The target is a ricin B lectin domain-containing protein from Helicobacter.

Target sequence: MPKDSPIAVHIGGNKKVCYIPQFSVGTPYGSYIGLLNCSLSEAKSARYDILNRLAYYINNMWVCITAPNSIAIYKGDKDYVYLSPCVINDAKQQWKIRDGVFYSLDESYSLKDDGNYVYVLKQGNRTSKK

Starting nanobody (numbered sequentially, like the target): QVQLQESGGGLVQAGGSLRLSCAASGTIFSRDKPGWYRQAPGKEREFVAAIFPDDFAKYADSVKGRFTISRDNAKNTVYLQMNSLKPEDTAVYYCAVPRFSRTTGRSTVYWGQGTQVTVSS

Predicted complex (target, then binder):
Amino acid sequence: MPKDSPIAVHIGGNKKVCYIPQFSVGTPYGSYIGLLNCSLSEAKSARYDILNRLAYYINNMWVCITAPNSIAIYKGDKDYVYLSPCVINDAKQQWKIRDGVFYSLDESYSLKDDGNYVYVLKQGNRTSKK
Amino acid sequence: QVQLQESGGGLVQAGGSLRLSCAASGTIFSRDKPGWYRQAPGKEREFVAAIFPDDFAKYADSVKGRFTISRDNAKNTVYLQMNSLKPEDTAVYYCAVPRFSRTTGRSTVYWGQGTQVTVSS
């Protein structure tokens, strides 16, 4: 099994901050991603799997960090990510890590946070470079 | 503990407007993501709108351009302005506040009792 670990997003200073699911509607999916001090025992481990997904195993279900359609298809530079059942063929669930930042596979958007919730932010580059 | 009370529902003709309010007892921190959900008879509860800590608003596709969510943190109140109402908007509207503890990592969702909105043709 791949190594499971908390997803650390701040390095430096006296503490690290980690992504954590925030179940908001009483289901194991549809929840947004919040922030938690990584040193707390409640920090959830995630798996960066062979399909490039950031997956949590919660309540006997694999759920993946998912970018909203609005960033991929619509307008606006920013929208919040959520948890959705992991699927094998959805680019909105696929991430790559470069210089400590999580990007979409085409690098058109990256993960950011507002201190409370995690969102995607479009990069300065256009999504279609070819 | 957070208790939520919705108000502002009622009967309105299609094309009309209503403004829902959700008053919270206790403190709505600027870190919360309050939102509105609705449930029509025989259907599952569905997301309507939410407002994030930096006032970024998110809407269901069916209400974009017609509904506006806002909040007043000083009054511990979140609002839903509903314009251009359609019979399909008929439902019980619920206010919800997911509360996340950054010290324990636990989440709780506080729900109001709901307010009925009926849109006649």
């Amino acid at each position: 099994m791949p190594k499971d670990s908390p997803i650390a997003v701040h390095i430096g200073g006296n503490k690290k901050v980690c992504y954590i699911p925030q179940f908001s509607v009483g289901t194991p999916y549809g929840s947004y991603i919040g922030l938690l001090n990584c040193s707390l025992s409640e920090a959830k481990s995630a798996r960066y799997d062979i399909l490039n997904r950031l997956a949590y195993y919660i309540n006997n279900m694999w759920v993946c960090i998912t970018a909203p359609n609005s960033i991929a298809i619509y307008k606006g530079d920013k929208d919040y990510v959520y948890l959705s059942p992991c699927v094998i063929n959805d680019a909105k669930q696929q991430w790559k890590i470069r210089d400590g930042v999580f990007y979409s596979l085409d690098e058109s958007y990256s993960l950011k946070d507002d201190g409370n919730y995690v969102y995607v932010l479009k990069q300065g580059n256009r999504t279609s470079k070819k | 503990q957070v208790q939520l009370q919705e108000s502002g529902g009622g009967l309105v003709q299609a094309g009309g407007s209503l403004r829902l309010s959700c008053a919270a007892s206790g403190t709505i921190f600027s870190r919360d993501k309050p939102g509105w959900y609705r449930q029509a008879p025989g259907k599952e509860r569905e997301f309507v709108a939410a407002i994030f800590p930096d006032d970024f608003a998110k809407y269901a596709d069916s209400v974009k351009g017609r509904f506006t969510i806002s909040r007043d943190n000083a009054k511990n109140t979140v609002y839903l302005q509903m314009n251009s109402l359609k019979p399909e908007d008929t439902a019980v509207y619920y206010c919800a506040v997911p509360r996340f503890s950054r010290t324990t990592g636990r989440s709780t969702v506080y729900w109001g009792q709901g307010t009925q909105v009926t849109v006649s043709s």

All structures and binding outcomes here are computer predictions, not measurements.

## Step 1: K33Y

Problem: With the starting nanobody as the template, what does K33Y in CDR1 do?

Solution: Computed binding is essentially unchanged, so the template stays. Like lysine, tyrosine rests against target Y32 and Y117. It adds a hydrogen bond to the target's G30 backbone, but an extra contact need not bring a gain.

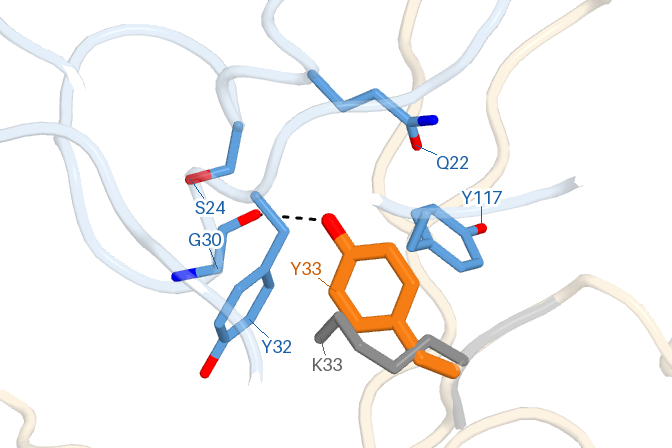
K33Y near target G30, Y32 and Y117, with the old side chain gray, the new one orange and the target's residues blue. These views use one predicted model apiece and draw its polar contacts as dashes; the text follows the consensus of the predictions, so the two can differ.

## Step 2: K33L

Problem: How does leucine fare at the same position?

Solution: Computed binding goes up, and K33L enters the template. Leucine keeps the contacts with target Y32 and Y117, and a compact, uncharged side chain probably suits those rings better. Binder R31 gains hydrogen bonds to target N116 and Y117, while binder R102 loses its bond to G115.

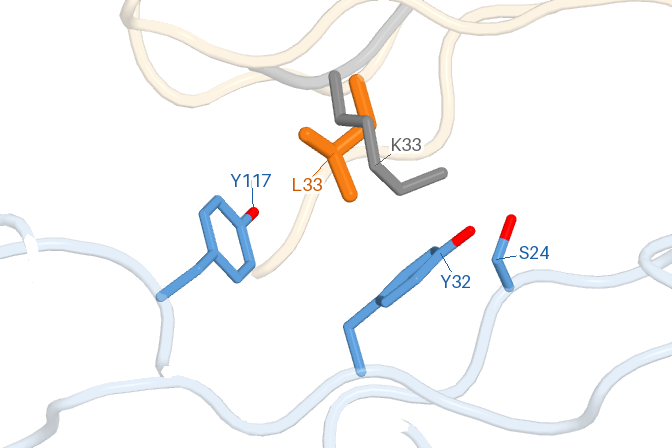
K33L beside target S24, Y32 and Y117.

## Step 3: F56M

Problem: What follows from the replacement F56M in CDR2?

Solution: It is predicted to be tolerated, though it is not kept. The pose shifts, yet methionine lies against target K78, D79 and Y80 as phenylalanine does. A long, flexible nonpolar chain can apparently stand in for the ring here.

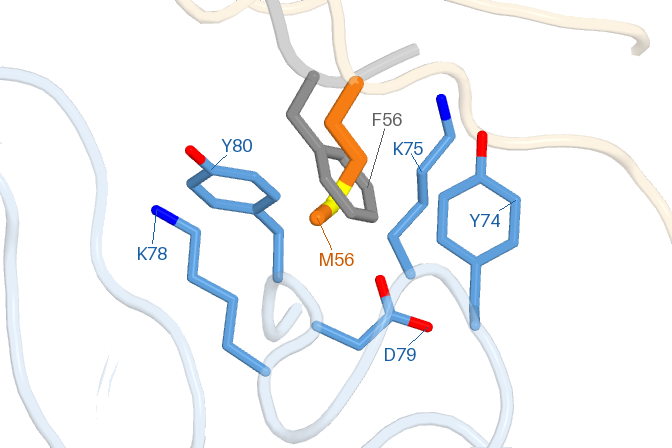
F56M with target K78, D79 and Y80.

## Step 4: F52V

Problem: What happens with F52V, also in CDR2?

Solution: The predicted effect is negative, and the template stands. Phenylalanine touches target Y32, Y80 and Y117, whereas valine reaches only Y32. The pose moves, and binder D54 loses its hydrogen bond to Y80. Valine seems too short to span these tyrosines.

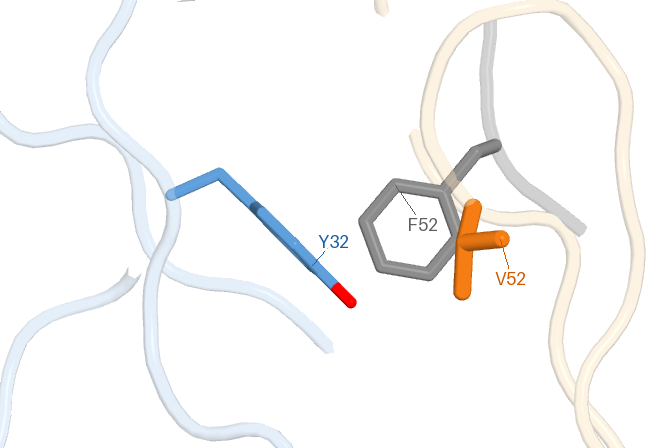
F52V near target Y32, with the old binder laid onto the new pose.

## Step 5: R31S

Problem: How does the design respond to R31S in CDR1?

Solution: Computed binding holds level, and the template is unchanged. Arginine hydrogen-bonds to target Q22 and N116, and through its backbone to Y117, while serine only grazes N116 and Y117. Those bonds appear dispensable.

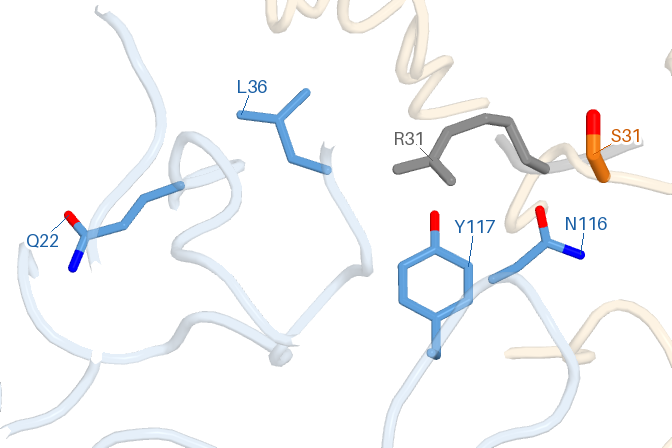
R31S with target Q22, N116 and Y117.

## Step 6: F52E

Problem: What does glutamate do at binder position 52?

Solution: F52E is predicted to impair binding and is dropped. No reliable pose emerges, so its contacts are unknown. Putting a charge where a ring meets target Y32, Y80 and Y117 is plausibly costly.

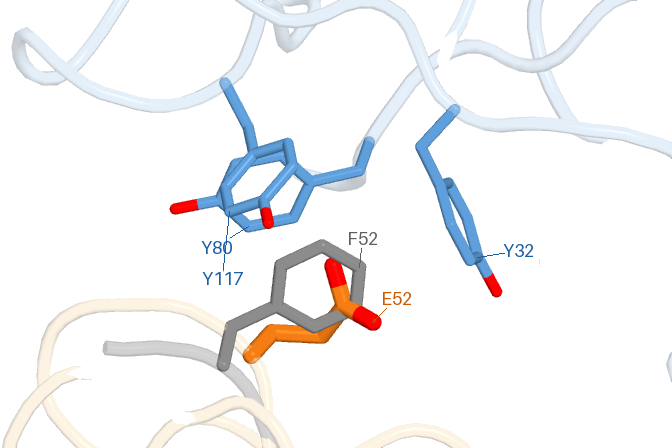
F52E laid onto the earlier pose, near target Y32, Y80 and Y117.

## Step 7: P53A and T104K

Problem: What comes of pairing P53A in CDR2 with T104K in CDR3?

Solution: The predicted effect is neutral, and neither is kept. Proline rests on target N116 and Y117, whereas alanine just brushes N116. Threonine hardly reaches target L40 and E42, and lysine finds no lasting partner. Neither original residue looks essential, though opposing effects could cancel.

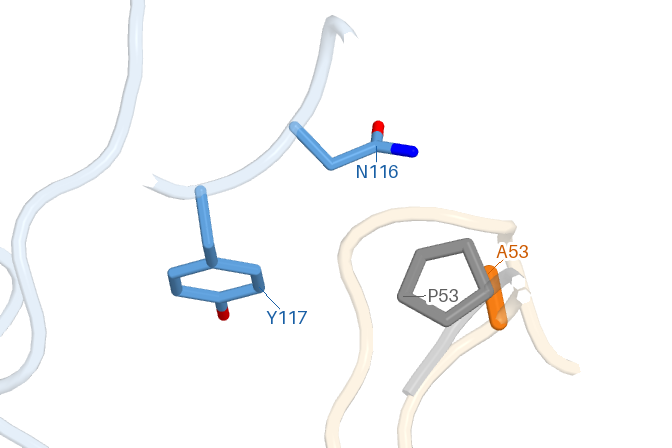
P53A beside target N116 and Y117.

## Step 8: P98N

Problem: How does P98N in CDR3 affect the design?

Solution: It is predicted to be advantageous and joins the template. Proline sits against target S24, while asparagine only skims F23, S24 and V25. Binder R31 also loses its bond to target N116. The contacts do not explain the gain, though removing proline may relax the loop.

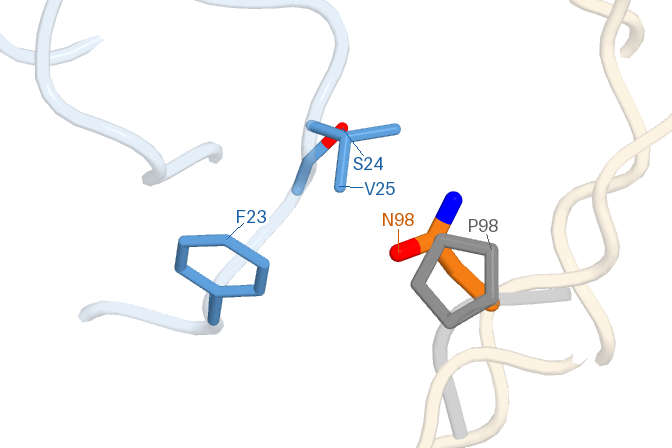
P98N with target F23, S24 and V25.

## Step 9: F56W and F100L

Problem: What results from F56W in CDR2 together with F100L in CDR3?

Solution: Computed binding goes down, so both are discarded. Tryptophan retains the contacts with target K78, D79 and Y80 and adds a hydrogen bond to the K78 backbone. Leucine keeps phenylalanine's contact with target Q22 but loses I20. Either the lost nonpolar contact or the bulkier ring could be responsible.

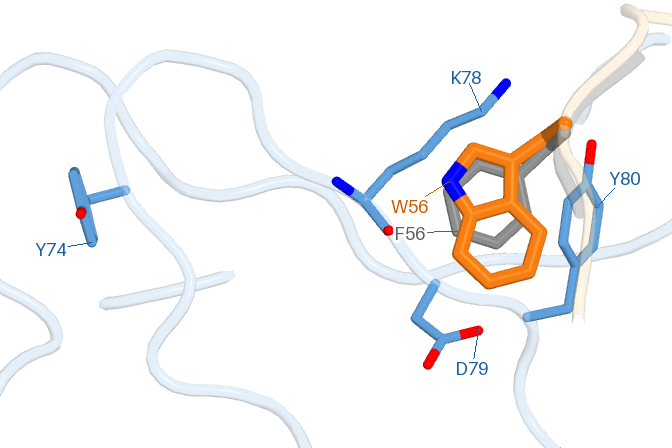
F56W among target Y74, K78, D79 and Y80.

## Step 10: R31Y

Problem: What does tyrosine do at binder position 31?

Solution: R31Y is predicted to be tolerated, without displacing the template. Arginine by now only brushes target N116 and Y117, and tyrosine bonds to Y117 through its backbone. As with serine, side-chain identity seems to matter little.

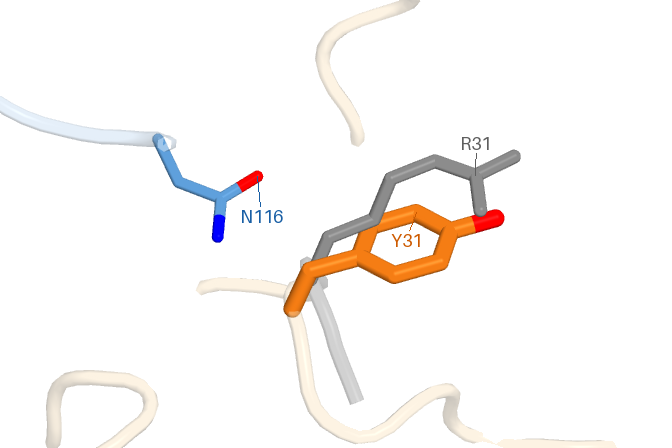
R31Y near target N116.

## Step 11: D54R and K58S

Problem: How do the CDR2 replacements D54R and K58S fare together?

Solution: They are predicted to be severely damaging and are rejected. In the template, D54 forms a salt bridge with target K78 and a hydrogen bond to Y80, despite the like charge of nearby D114. Binder K58 pairs with target D79 and touches Y32. The variant has no dependable pose. Arginine may repel K78, and serine cannot form a salt bridge, but their effects cannot be separated.

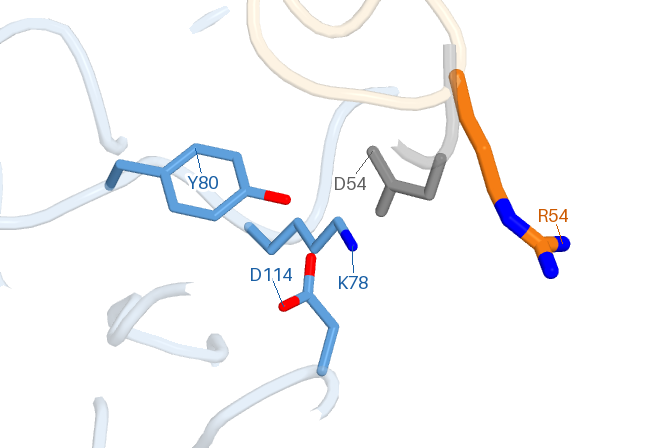
D54R with target K78, Y80 and D114.

## Step 12: F52Y and G105E

Problem: What follows when F52Y in CDR2 accompanies G105E in CDR3?

Solution: Computed binding goes up sharply, and both enter the template. The pose shifts, and the ring at 52 trades target Y32 for P28 while keeping Y80 and Y117. Where glycine scarcely meets target L36, glutamate lies against it and makes a backbone hydrogen bond to Q22. Binder L33 moves from target Y32 to T27, whose backbone bonds to framework Y37. A closer fit to this target loop may explain the gain, but neither replacement can be credited alone.

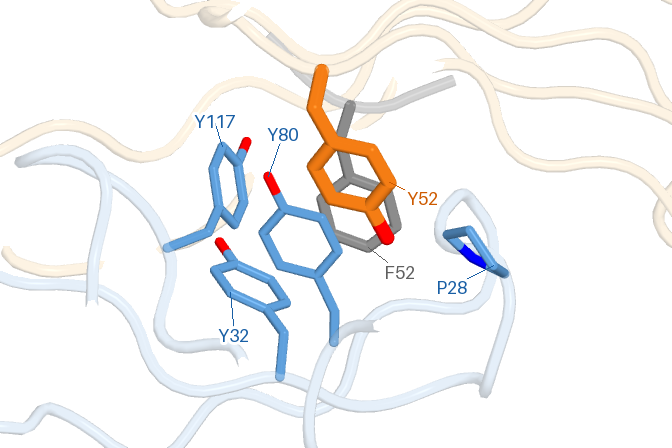
F52Y with target P28, Y32, Y80 and Y117.

## Step 13: L33P and Y52P

Problem: What do prolines at binder positions 33 and 52 do?

Solution: The predicted effect is strongly negative, and the template remains. L33 rests on target T27 and Y117, and Y52 on P28, Y80 and Y117, but the variant cannot be placed with confidence. The prolines probably sacrifice this packing and may distort the loops.

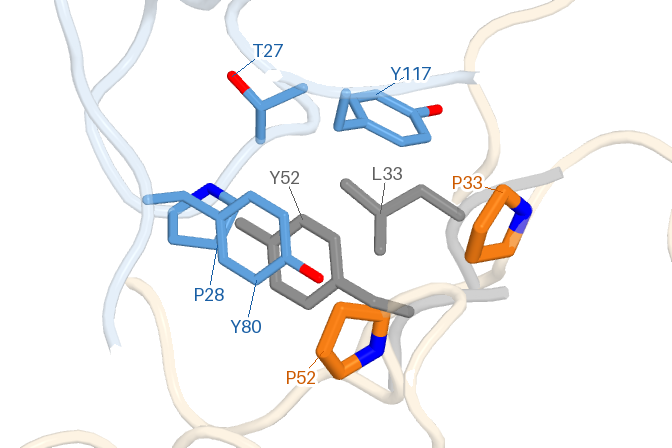
L33P and Y52P laid onto the earlier pose, near target T27, P28, Y80 and Y117.

## Step 14: D32E and Y52G

Problem: What about D32E in CDR1 combined with Y52G?

Solution: Computed binding drops steeply, and neither is retained. The nanobody adopts a different pose, where glycine has no stable contact to replace the ring's packing on target P28, Y80 and Y117. Binder position 32 stays marginal, grazing target Q22 instead of Y117. Given step 4, the missing ring is the likelier cause, although it is not isolated.

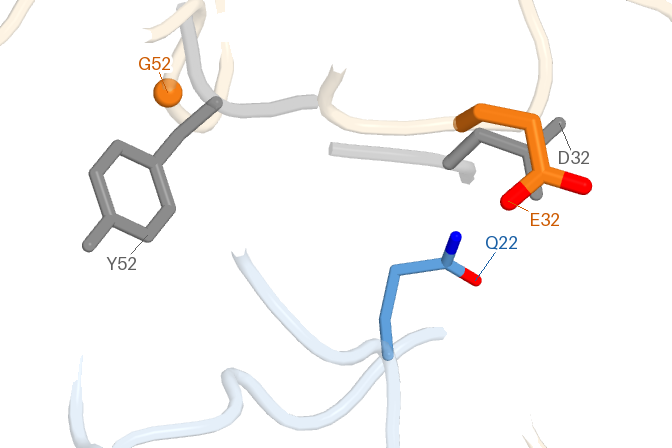
D32E and Y52G, with target Q22 drawn and the old binder laid onto the new pose.

## Step 15: F56L

Problem: How does leucine fare at binder position 56?

Solution: F56L is predicted to impair binding greatly and is set aside. Leucine keeps target K78 and Y80 and adds Y74, so its own contacts do not explain the loss. Elsewhere, binder K58 lets go of target Y29, and binder E105 of L36. Since methionine is tolerated on an earlier template, shape or the changed pose may matter more than aromaticity.

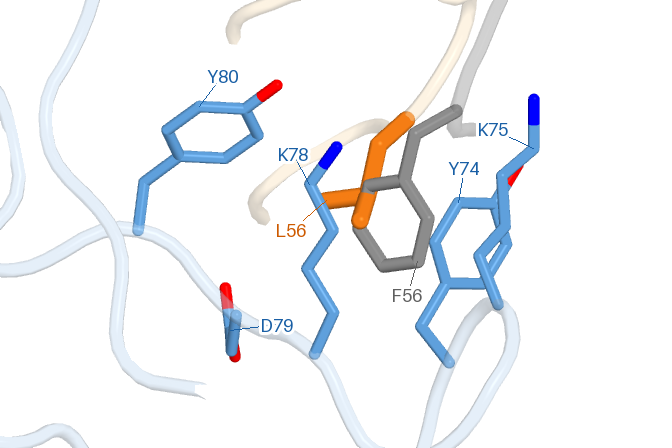
F56L with target Y74, K78 and Y80.

## Step 16: F56E

Problem: And glutamate at that position?

Solution: The predicted effect of F56E is heavily negative, so phenylalanine stays. No trustworthy pose is found. Although target K78 offers an opposite charge, glutamate presumably cannot replace nonpolar packing against K78 and Y80, and target D79 may repel it.

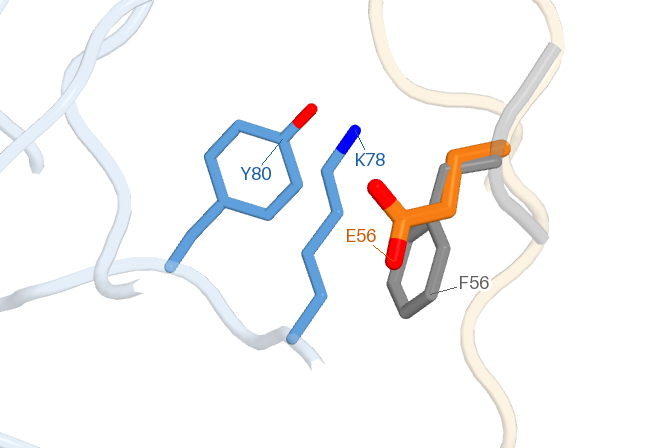
F56E laid onto the earlier pose, beside target K78 and Y80.

## Step 17: V109K

Problem: What does V109K in CDR3 do?

Solution: Computed binding goes down by a wide margin, and valine is retained. Valine sits on target G26, whereas lysine meets S24, and binder Y37 and K58 lose their packing on target T27 and D79, respectively. A long, charged chain may fit poorly against this loop.

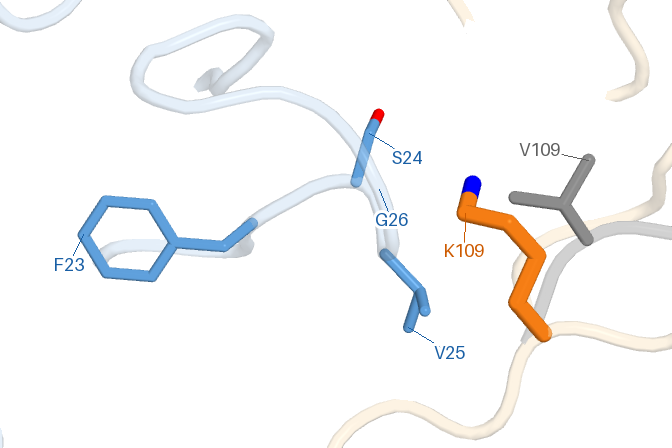
V109K near target S24, V25 and G26.

## Step 18: L33S

Problem: What does serine do at binder position 33?

Solution: L33S is predicted to be very damaging and is not adopted. The model settles on no convincing pose. Serine is probably too small and polar to fill leucine's place against target T27 and Y117.

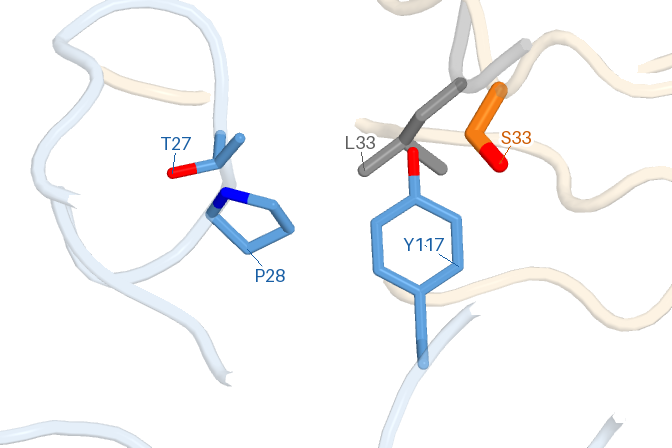
L33S laid onto the earlier pose, near target T27, P28 and Y117.

## The resulting design

The best design is the template from step 12. It carries K33L, F52Y, P98N and G105E, has a confidently modelled interface, and is predicted to bind far better than the start.

Final sequence: QVQLQESGGGLVQAGGSLRLSCAASGTIFSRDLPGWYRQAPGKEREFVAAIYPDDFAKYADSVKGRFTISRDNAKNTVYLQMNSLKPEDTAVYYCAVNRFSRTTERSTVYWGQGTQVTVSS

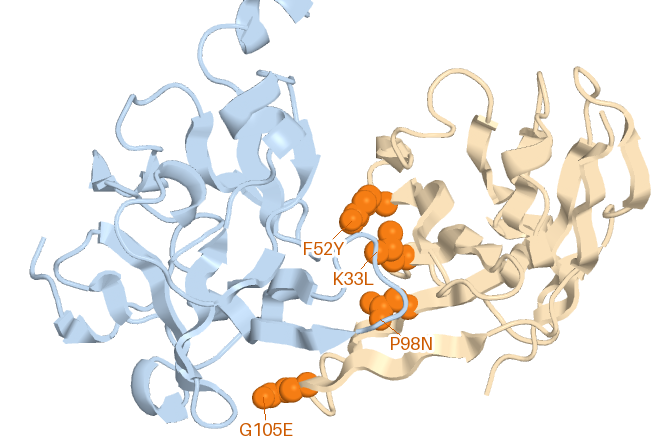
The whole final complex, with the target pale blue, the binder pale orange and side chains that differ from the start as orange spheres.

## What this target wants

The predictions favor an aromatic ring at binder position 52, against target P28, Y80 and Y117, and leucine at 33, against T27 and Y117. They favor phenylalanine at 56, on target K78 and Y80, and compact valine at 109, on G26.

Evidence from paired replacements supports keeping binder D54 and K58 opposite target K78 and D79, F100 on I20, and E105 on L36. Asparagine is preferred to proline at binder position 98, and in the final model it hydrogen-bonds to target S24 and Y32. Binder position 31 appears permissive.

The predictions argue against small or acidic residues at 52, serine at 33, leucine or glutamate at 56, lysine at 109, prolines at 33 and 52 together, and disrupting both CDR2 salt bridges.